Client: My target is the YfhG lipoprotein from Kushneria: MRYRFLPWLCAALLLLGGCQANQTQQTTGIQCYTHGIPTLVDNGCMLPTWVAFGLKSQTADDGWRDQVLQYMDGDTLREKLVRATALAWGDAEHWEEASRLFENNIDQAPVGIRPLLEQWQGGLAQRRHMQDSSQRQGEDTAELKAHIKRLRQENDRLSAKLDALTAIEESMNQRRSSP

My starting binder is this antibody Fv: VH: EVQLVESGGGLIQPGGSLRLSCAASGLTISSVAMSWVRQAPGKGLEWVSVIVIDGKTYYADSVKGRFTISRDNSKNTLYLQMNSLRAEDTAVYYCARVSLSNESWGQGTLVTVSS VL: DIQMTQSPSSLSASVGDRVTITCQASQDGLNLLNWYQQKPGKAPKLLIYDITSLKTGVPSRFSGSGSGTDFTFTISSLQPEDIATYYCQQFDLWNTTFGQGTRLEIK

Backbone model:
Amino acid sequence: MRYRFLPWLCAALLLLGGCQANQTQQTTGIQCYTHGIPTLVDNGCMLPTWVAFGLKSQTADDGWRDQVLQYMDGDTLREKLVRATALAWGDAEHWEEASRLFENNIDQAPVGIRPLLEQWQGGLAQRRHMQDSSQRQGEDTAELKAHIKRLRQENDRLSAKLDALTAIEESMNQRRSSP
Amino acid sequence: EVQLVESGGGLIQPGGSLRLSCAASGLTISSVAMSWVRQAPGKGLEWVSVIVIDGKTYYADSVKGRFTISRDNSKNTLYLQMNSLRAEDTAVYYCARVSLSNESWGQGTLVTVSS
Amino acid sequence: DIQMTQSPSSLSASVGDRVTITCQASQDGLNLLNWYQQKPGKAPKLLIYDITSLKTGVPSRFSGSGSGTDFTFTISSLQPEDIATYYCQQFDLWNTTFGQGTRLEIK
């Protein structure tokens, strides 16, 4: 295989991905601030800012989450959807609340982010379902273990009864063989 | 009622260090984000630093590496340690509660850095 | 990061006039934008938070509006006690930026 194609392939890939991406980043257009808490202002930055917030929510620690939740604790649509998102990737104990917030509020969201929120709602529902299934398996296993214990106890009881009957039979045989 | 009282300002030479304090009452500083904002004489407001509930800290580029925000929850007091002071750090320094609708500010303490 | 360009830098108006102050952000997106009033020798006072929400106790003659990168603060009928410097502020919980301020005076 001739190796001079490797530099050409790398250059072509860079031009299609890296170099072309860098060149298009120099074009005109308004920059979106993606490091903050998103709003529902329906413009070209709404979707990117919600995506960035969702990604941050997935990787952030509980301190970040608590700060966001404390700050966005009101009853506006924005606040409810922000809390739903932050809770969706938090502790499992909060997933029911996150699900309720999505369920009650997604239909009111701007159409530009509604499919995104629906995807997040679906993912949360899947995580909850898997958690419930794992809990049921643990409960089923505990029930089976309890049943096995009961069966073992019954077997021991029956074995002891059989042993006692055998001893009585042997005693009766010895009485018969005595004069 | 929330009260924030700054202290520790004064006159210091360039390169010096100073520690500002902000004593809080009516407010538990560990339960909210707290910030420092400064205002040079005759100029506008400039954010300096914030400490958030979990203790993480953030700084304006102009002070990063030189200033340290901290708090002592047992004394309910916010601090700003200022090192390597420059003439452009001359300002009234305010501590403030970061809140969506209930922001509170202290009265400010003047720091003058002059050669 | 975000820069806030506030205009005008100073403004003179008569009692009863409608006063408008604008603030332009260097980036679009999802900003918490507030308006403050500062009287000489006093700490800043929050008037409007989250673009349009009036803080409790603030007179209804104050209002805020805007979206994207363009935000407006309005006093519908100027009163003598409204002499102050006004600032816009964009922040998230991790950093913040103030506009340069608008000094409002009575003619």

Where do they meet?

Consultant: Binder residues carry HC or LC, for heavy or light chain, and are numbered sequentially along each chain; unprefixed residues are the target's. HC V52, HC I53, LC L93 and LC W94 gather around a helix bearing W64, Q67, Q70 and Y71. LC D92 reaches Y33, and LC D50 pairs with R78. All structures and changes in binding here are computed, not measured.

Client: How do V to F at HC position 32 and L to F at HC position 100 affect binding?

Consultant: Neutrally, by prediction. HC F32 rests on Q70, which valine only grazes, and HC F100 adds M72 and E79 to leucine's contact with Y71. The larger rings cover more surface without evident benefit, so the starting design remains our template.

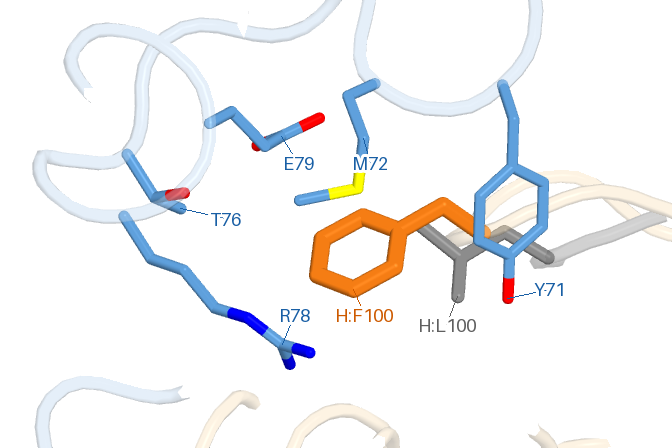
L to F at HC position 100 near Y71, M72 and E79, with the old side chain gray, the new orange and target residues blue. In every panel, a dashed line is a polar contact in that particular model; the text counts only contacts that most of the models share.

Client: Your verdict on L to I at LC position 30 with N to Y at LC position 95?

Consultant: Predicted neutral. LC I30 trades leucine's packing against T49 for glancing contact with Y33 and T39. Neither residue at LC position 95 engages the target steadily. The template stands.

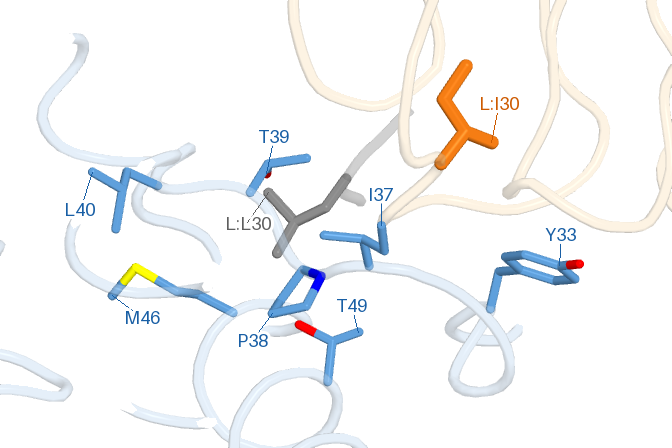
L to I at LC position 30, near Y33, T39 and T49.

Client: Are K to N at HC position 56 and D to Q at LC position 28 a help, a hindrance or neither?

Consultant: Neither, as modelled, so neither is kept. HC position 56 loses a faint touch on D61. LC position 28 leaves I30 and C45 to lie against Q31 and hydrogen-bond to its backbone, while LC L93 comes off Q67 and Y71. Gains and losses may cancel.

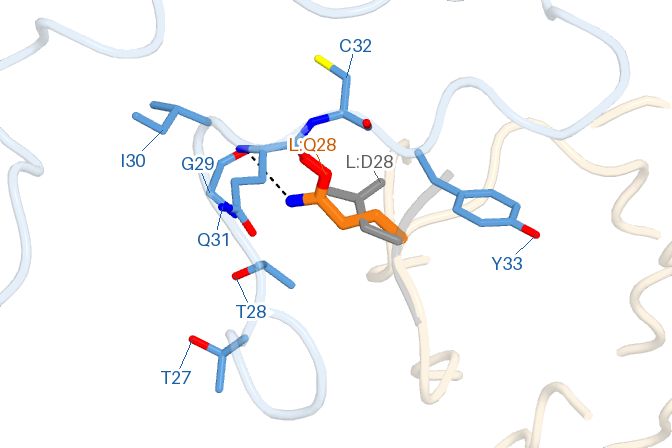
D to Q at LC position 28, near I30 and Q31, with the old binder overlaid on the new pose.

Client: With S to E at HC position 31 and D to N at LC position 50, is the complex more or less stable?

Consultant: Less stable, by prediction. HC position 31 just brushes Q70 either way. LC N50 packs and hydrogen-bonds with R78, and the LC N31 backbone adds another bond there, but aspartate's salt bridge is gone. A neutral amide probably suits positively charged arginine less well, though the mutations aren't separated.

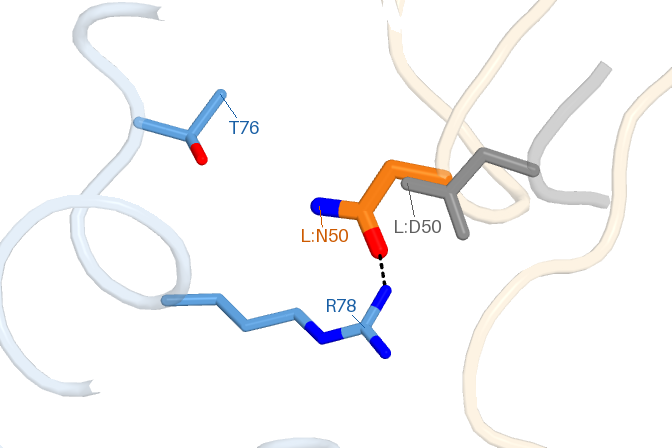
D to N at LC position 50, beside T76 and R78.

Client: Would G to S at LC position 29 with D to Y at LC position 50 be a gain or a loss?

Consultant: A large predicted loss. In the template, LC G29 skims Y33 and T39, and LC D50 pairs with R78. The variant cannot be placed reliably, so its contacts are unknown. Removing the charge is one plausible cause.

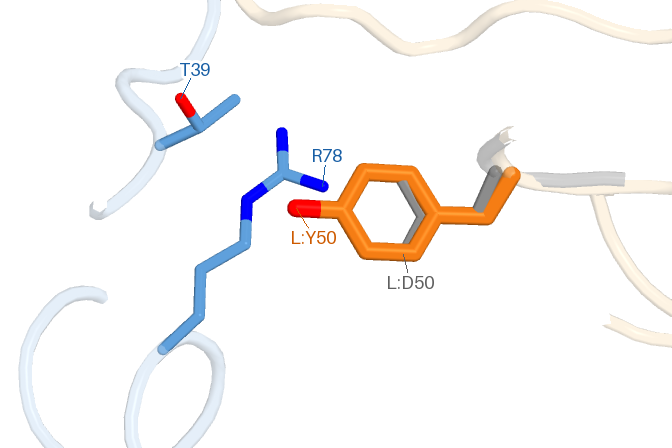
D to Y at LC position 50, near T39 and R78, with the variant overlaid on the template's pose.

Client: How does predicted affinity respond to V to I at HC position 52 and Y to F at LC position 49?

Consultant: It rises, and this variant becomes the template. HC I52 sits against Q67 as valine does. In the framework, LC F49 meets T76, where tyrosine has no steady contact. The pose shifts, the LC N31 backbone bonds to R78, and HC L100 loses its packing against Y71. Shedding the hydroxyl may let the ring settle, but either mutation could be responsible.

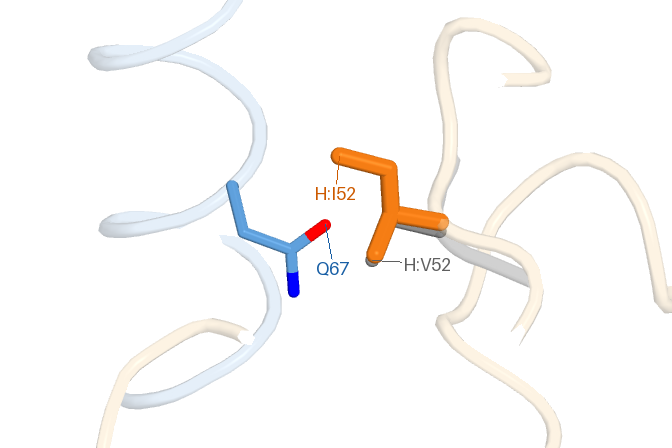
V to I at HC position 52, beside Q67, with the old binder overlaid on the new pose.

Client: What's the effect of D to N at HC position 54 with D to Q at LC position 50?

Consultant: Strongly negative, as computed. HC N54 sits more snugly on G63, but LC Q50 hardly reaches R78, losing aspartate's packing and salt bridge. The binder moves, and LC F49 leaves T76. The missing charge is again a suspect.

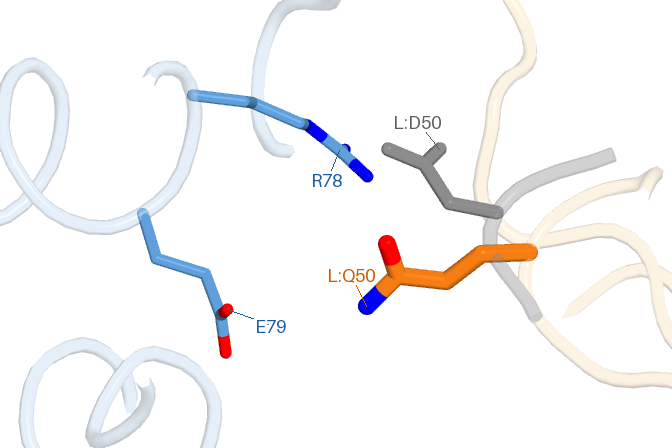
D to Q at LC position 50, near R78 and E79.

Client: Verdict on I to K at HC position 53 with L to I at LC position 93?

Consultant: Predicted beneficial, and both join the template. HC K53 gives up a backbone bond to Q67 and packing against Q70, merely grazing D66, while HC L100 leaves E79. Where leucine leans on Q67 and Y71, LC I93 packs against W64 and Q67 and bonds through its backbone to Q67 and Y71. Branching nearer the backbone may seat this loop better, though neither mutation is tested alone.

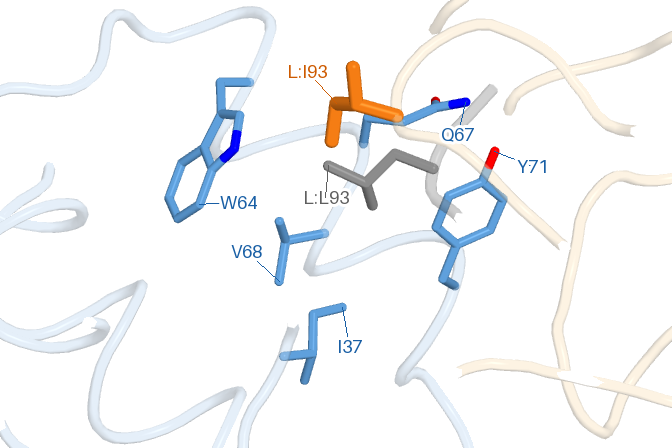
L to I at LC position 93, among W64, Q67 and Y71.

Client: Do L to F at HC position 100 and S to L at HC position 101 help or hinder?

Consultant: They greatly hinder predicted binding. HC F100 keeps the backbone bond with Y71 and adds packing against Y71, M72, R78 and E79. However, HC L101 lacks the hydroxyl that bonds to E79. In the altered pose, HC K56 pairs with D66, but HC N102 releases D73 and HC A33 loses its bond to Q70. Since HC F100 appears in a neutral variant of the starting template, losing serine seems the likelier culprit.

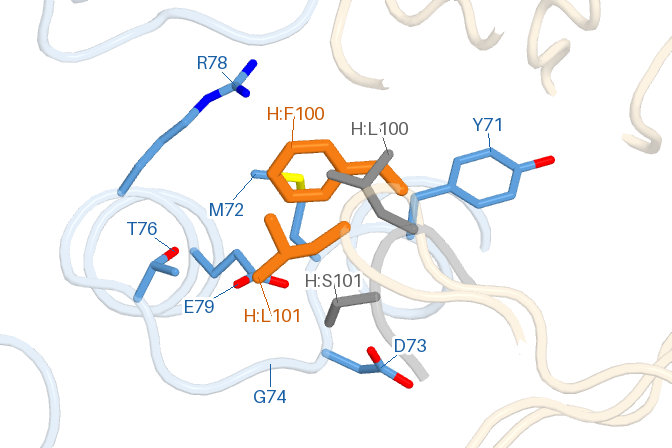
L to F at HC position 100 and S to L at HC position 101, near Y71, D73 and E79.

Client: Would G to E at LC position 29 and F to L at LC position 91 make the complex more or less stable?

Consultant: Far less stable, as modelled. LC E29 loses glycine's backbone bond to Y33 and only skims G36. LC L91 still meets Y71, but the binder shifts, breaking bonds from HC A33 to Q70 and HC N102 to D73. Glycine's flexibility, the aromatic ring or both may matter.

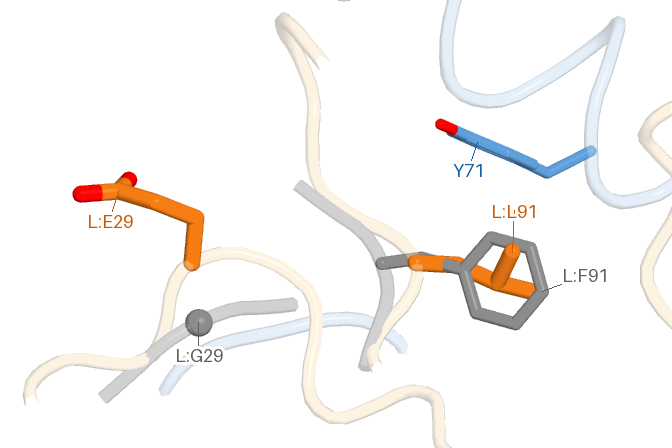
G to E at LC position 29 and F to L at LC position 91, with Y71 drawn and the old binder overlaid on the new pose.

Client: Gain or loss for D to A at LC position 28 with F to Y at LC position 91?

Consultant: An expected loss. LC A28 drops aspartate's contact with Y33, while LC Y91 stays against Y71. The pose changes, adding contacts with D66 but costing LC G29 its bond to Y33 and LC L30 its packing against Y71. A loosened loop or the added hydroxyl could be to blame.

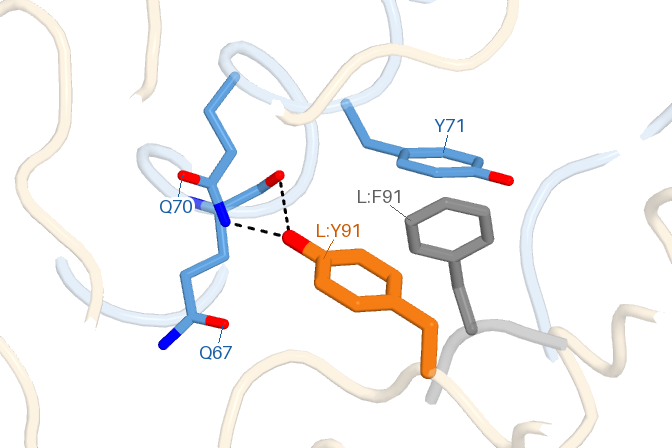
F to Y at LC position 91, near Q67, Q70 and Y71.

Client: Describe the change in predicted affinity from D to Y at LC position 50 with D to G at LC position 92.

Consultant: It falls sharply. LC Y50 lies against I37, T39 and R78 and bonds to the I37 backbone, but cannot form the salt bridge. As the binder moves, the backbone bond from LC position 92 switches from Y71 to Q67. Extra packing apparently cannot replace the charge, though glycine may also slacken its loop.

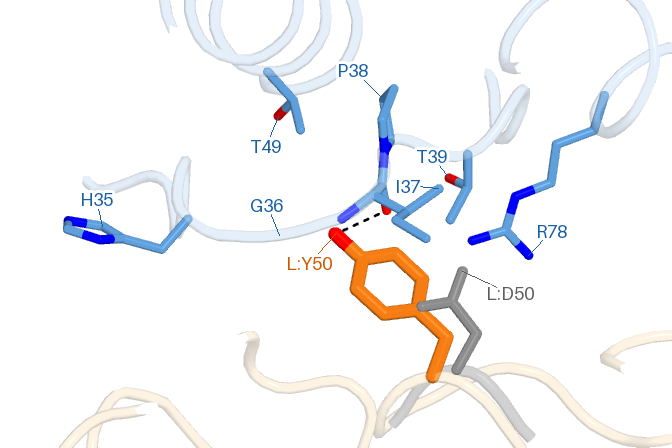
D to Y at LC position 50, near I37, T39 and R78, with the old binder overlaid on the new pose.

Client: What's the effect of L to W at LC position 30 with F to D at LC position 91?

Consultant: Very negative, by prediction. LC W30 contacts G36, I37 and W64, losing leucine's backbone bond with I37 and its packing against Y71. LC D91 still touches Y71 and adds a hydrogen bond, but in the shifted pose LC N31 loses its bonds to I37 and R78. Tryptophan's bulk may displace the loop, and burying aspartate is probably costly.

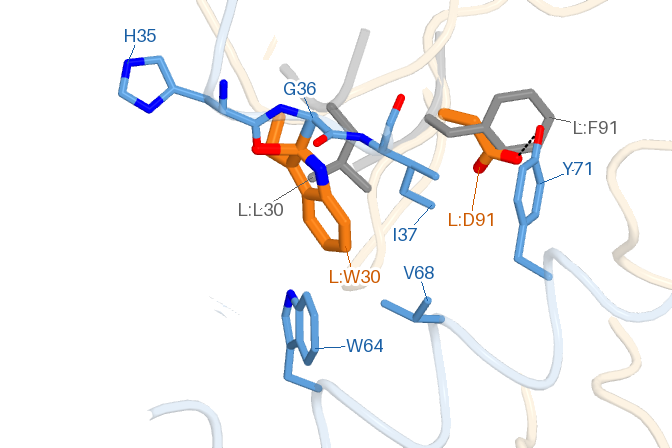
L to W at LC position 30 and F to D at LC position 91, near I37, W64 and Y71, with the old binder overlaid on the new pose.

Client: Verdict on L to N at LC position 32 with W to T at LC position 94?

Consultant: Detrimental, as computed. LC L32 nestles among I37, Y71 and M72, and LC W94 covers G63, W64 and Q67. Their polar replacements only graze the target, and the pose moves. Lost hydrophobic packing is the likely cause.

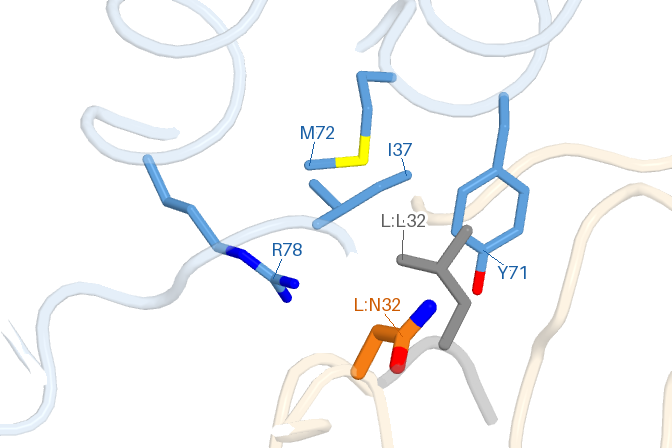
L to N at LC position 32, near I37, Y71 and M72.

Client: Which design is best overall?

Consultant: The template with HC I52, HC K53, LC F49 and LC I93. Its predicted binding is far better than the start's, with moderate confidence in the interface: VH: EVQLVESGGGLIQPGGSLRLSCAASGLTISSVAMSWVRQAPGKGLEWVSVIIKDGKTYYADSVKGRFTISRDNSKNTLYLQMNSLRAEDTAVYYCARVSLSNESWGQGTLVTVSS VL: DIQMTQSPSSLSASVGDRVTITCQASQDGLNLLNWYQQKPGKAPKLLIFDITSLKTGVPSRFSGSGSGTDFTFTISSLQPEDIATYYCQQFDIWNTTFGQGTRLEIK

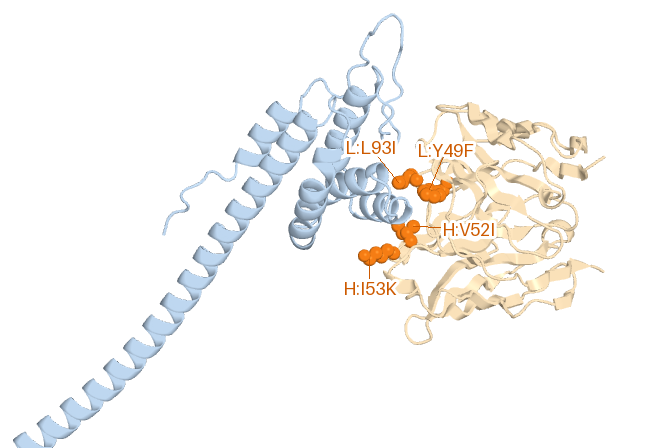
The final complex, with the target pale blue, the binder pale orange and mutated side chains as orange spheres.

Client: What does this target want from a binder?

Consultant: The predictions favor hydrophobic side chains around I37, W64 and Y71: leucines at LC positions 30 and 32, LC F91, LC I93 and LC W94, with LC F49 nearby on T76. They also favor polar partners for the target's charges: LC D50 for R78, HC S101 for E79, and HC R97, HC S99 and HC N102 for D73.

Because the mutations come in pairs, each preference is an inference. The most consistent is to keep the acid at LC position 50 and phenylalanine at LC position 91. The predictions also discourage replacing LC G29, making the hydrophobic positions polar, or trading hydrogen bonds for bulk.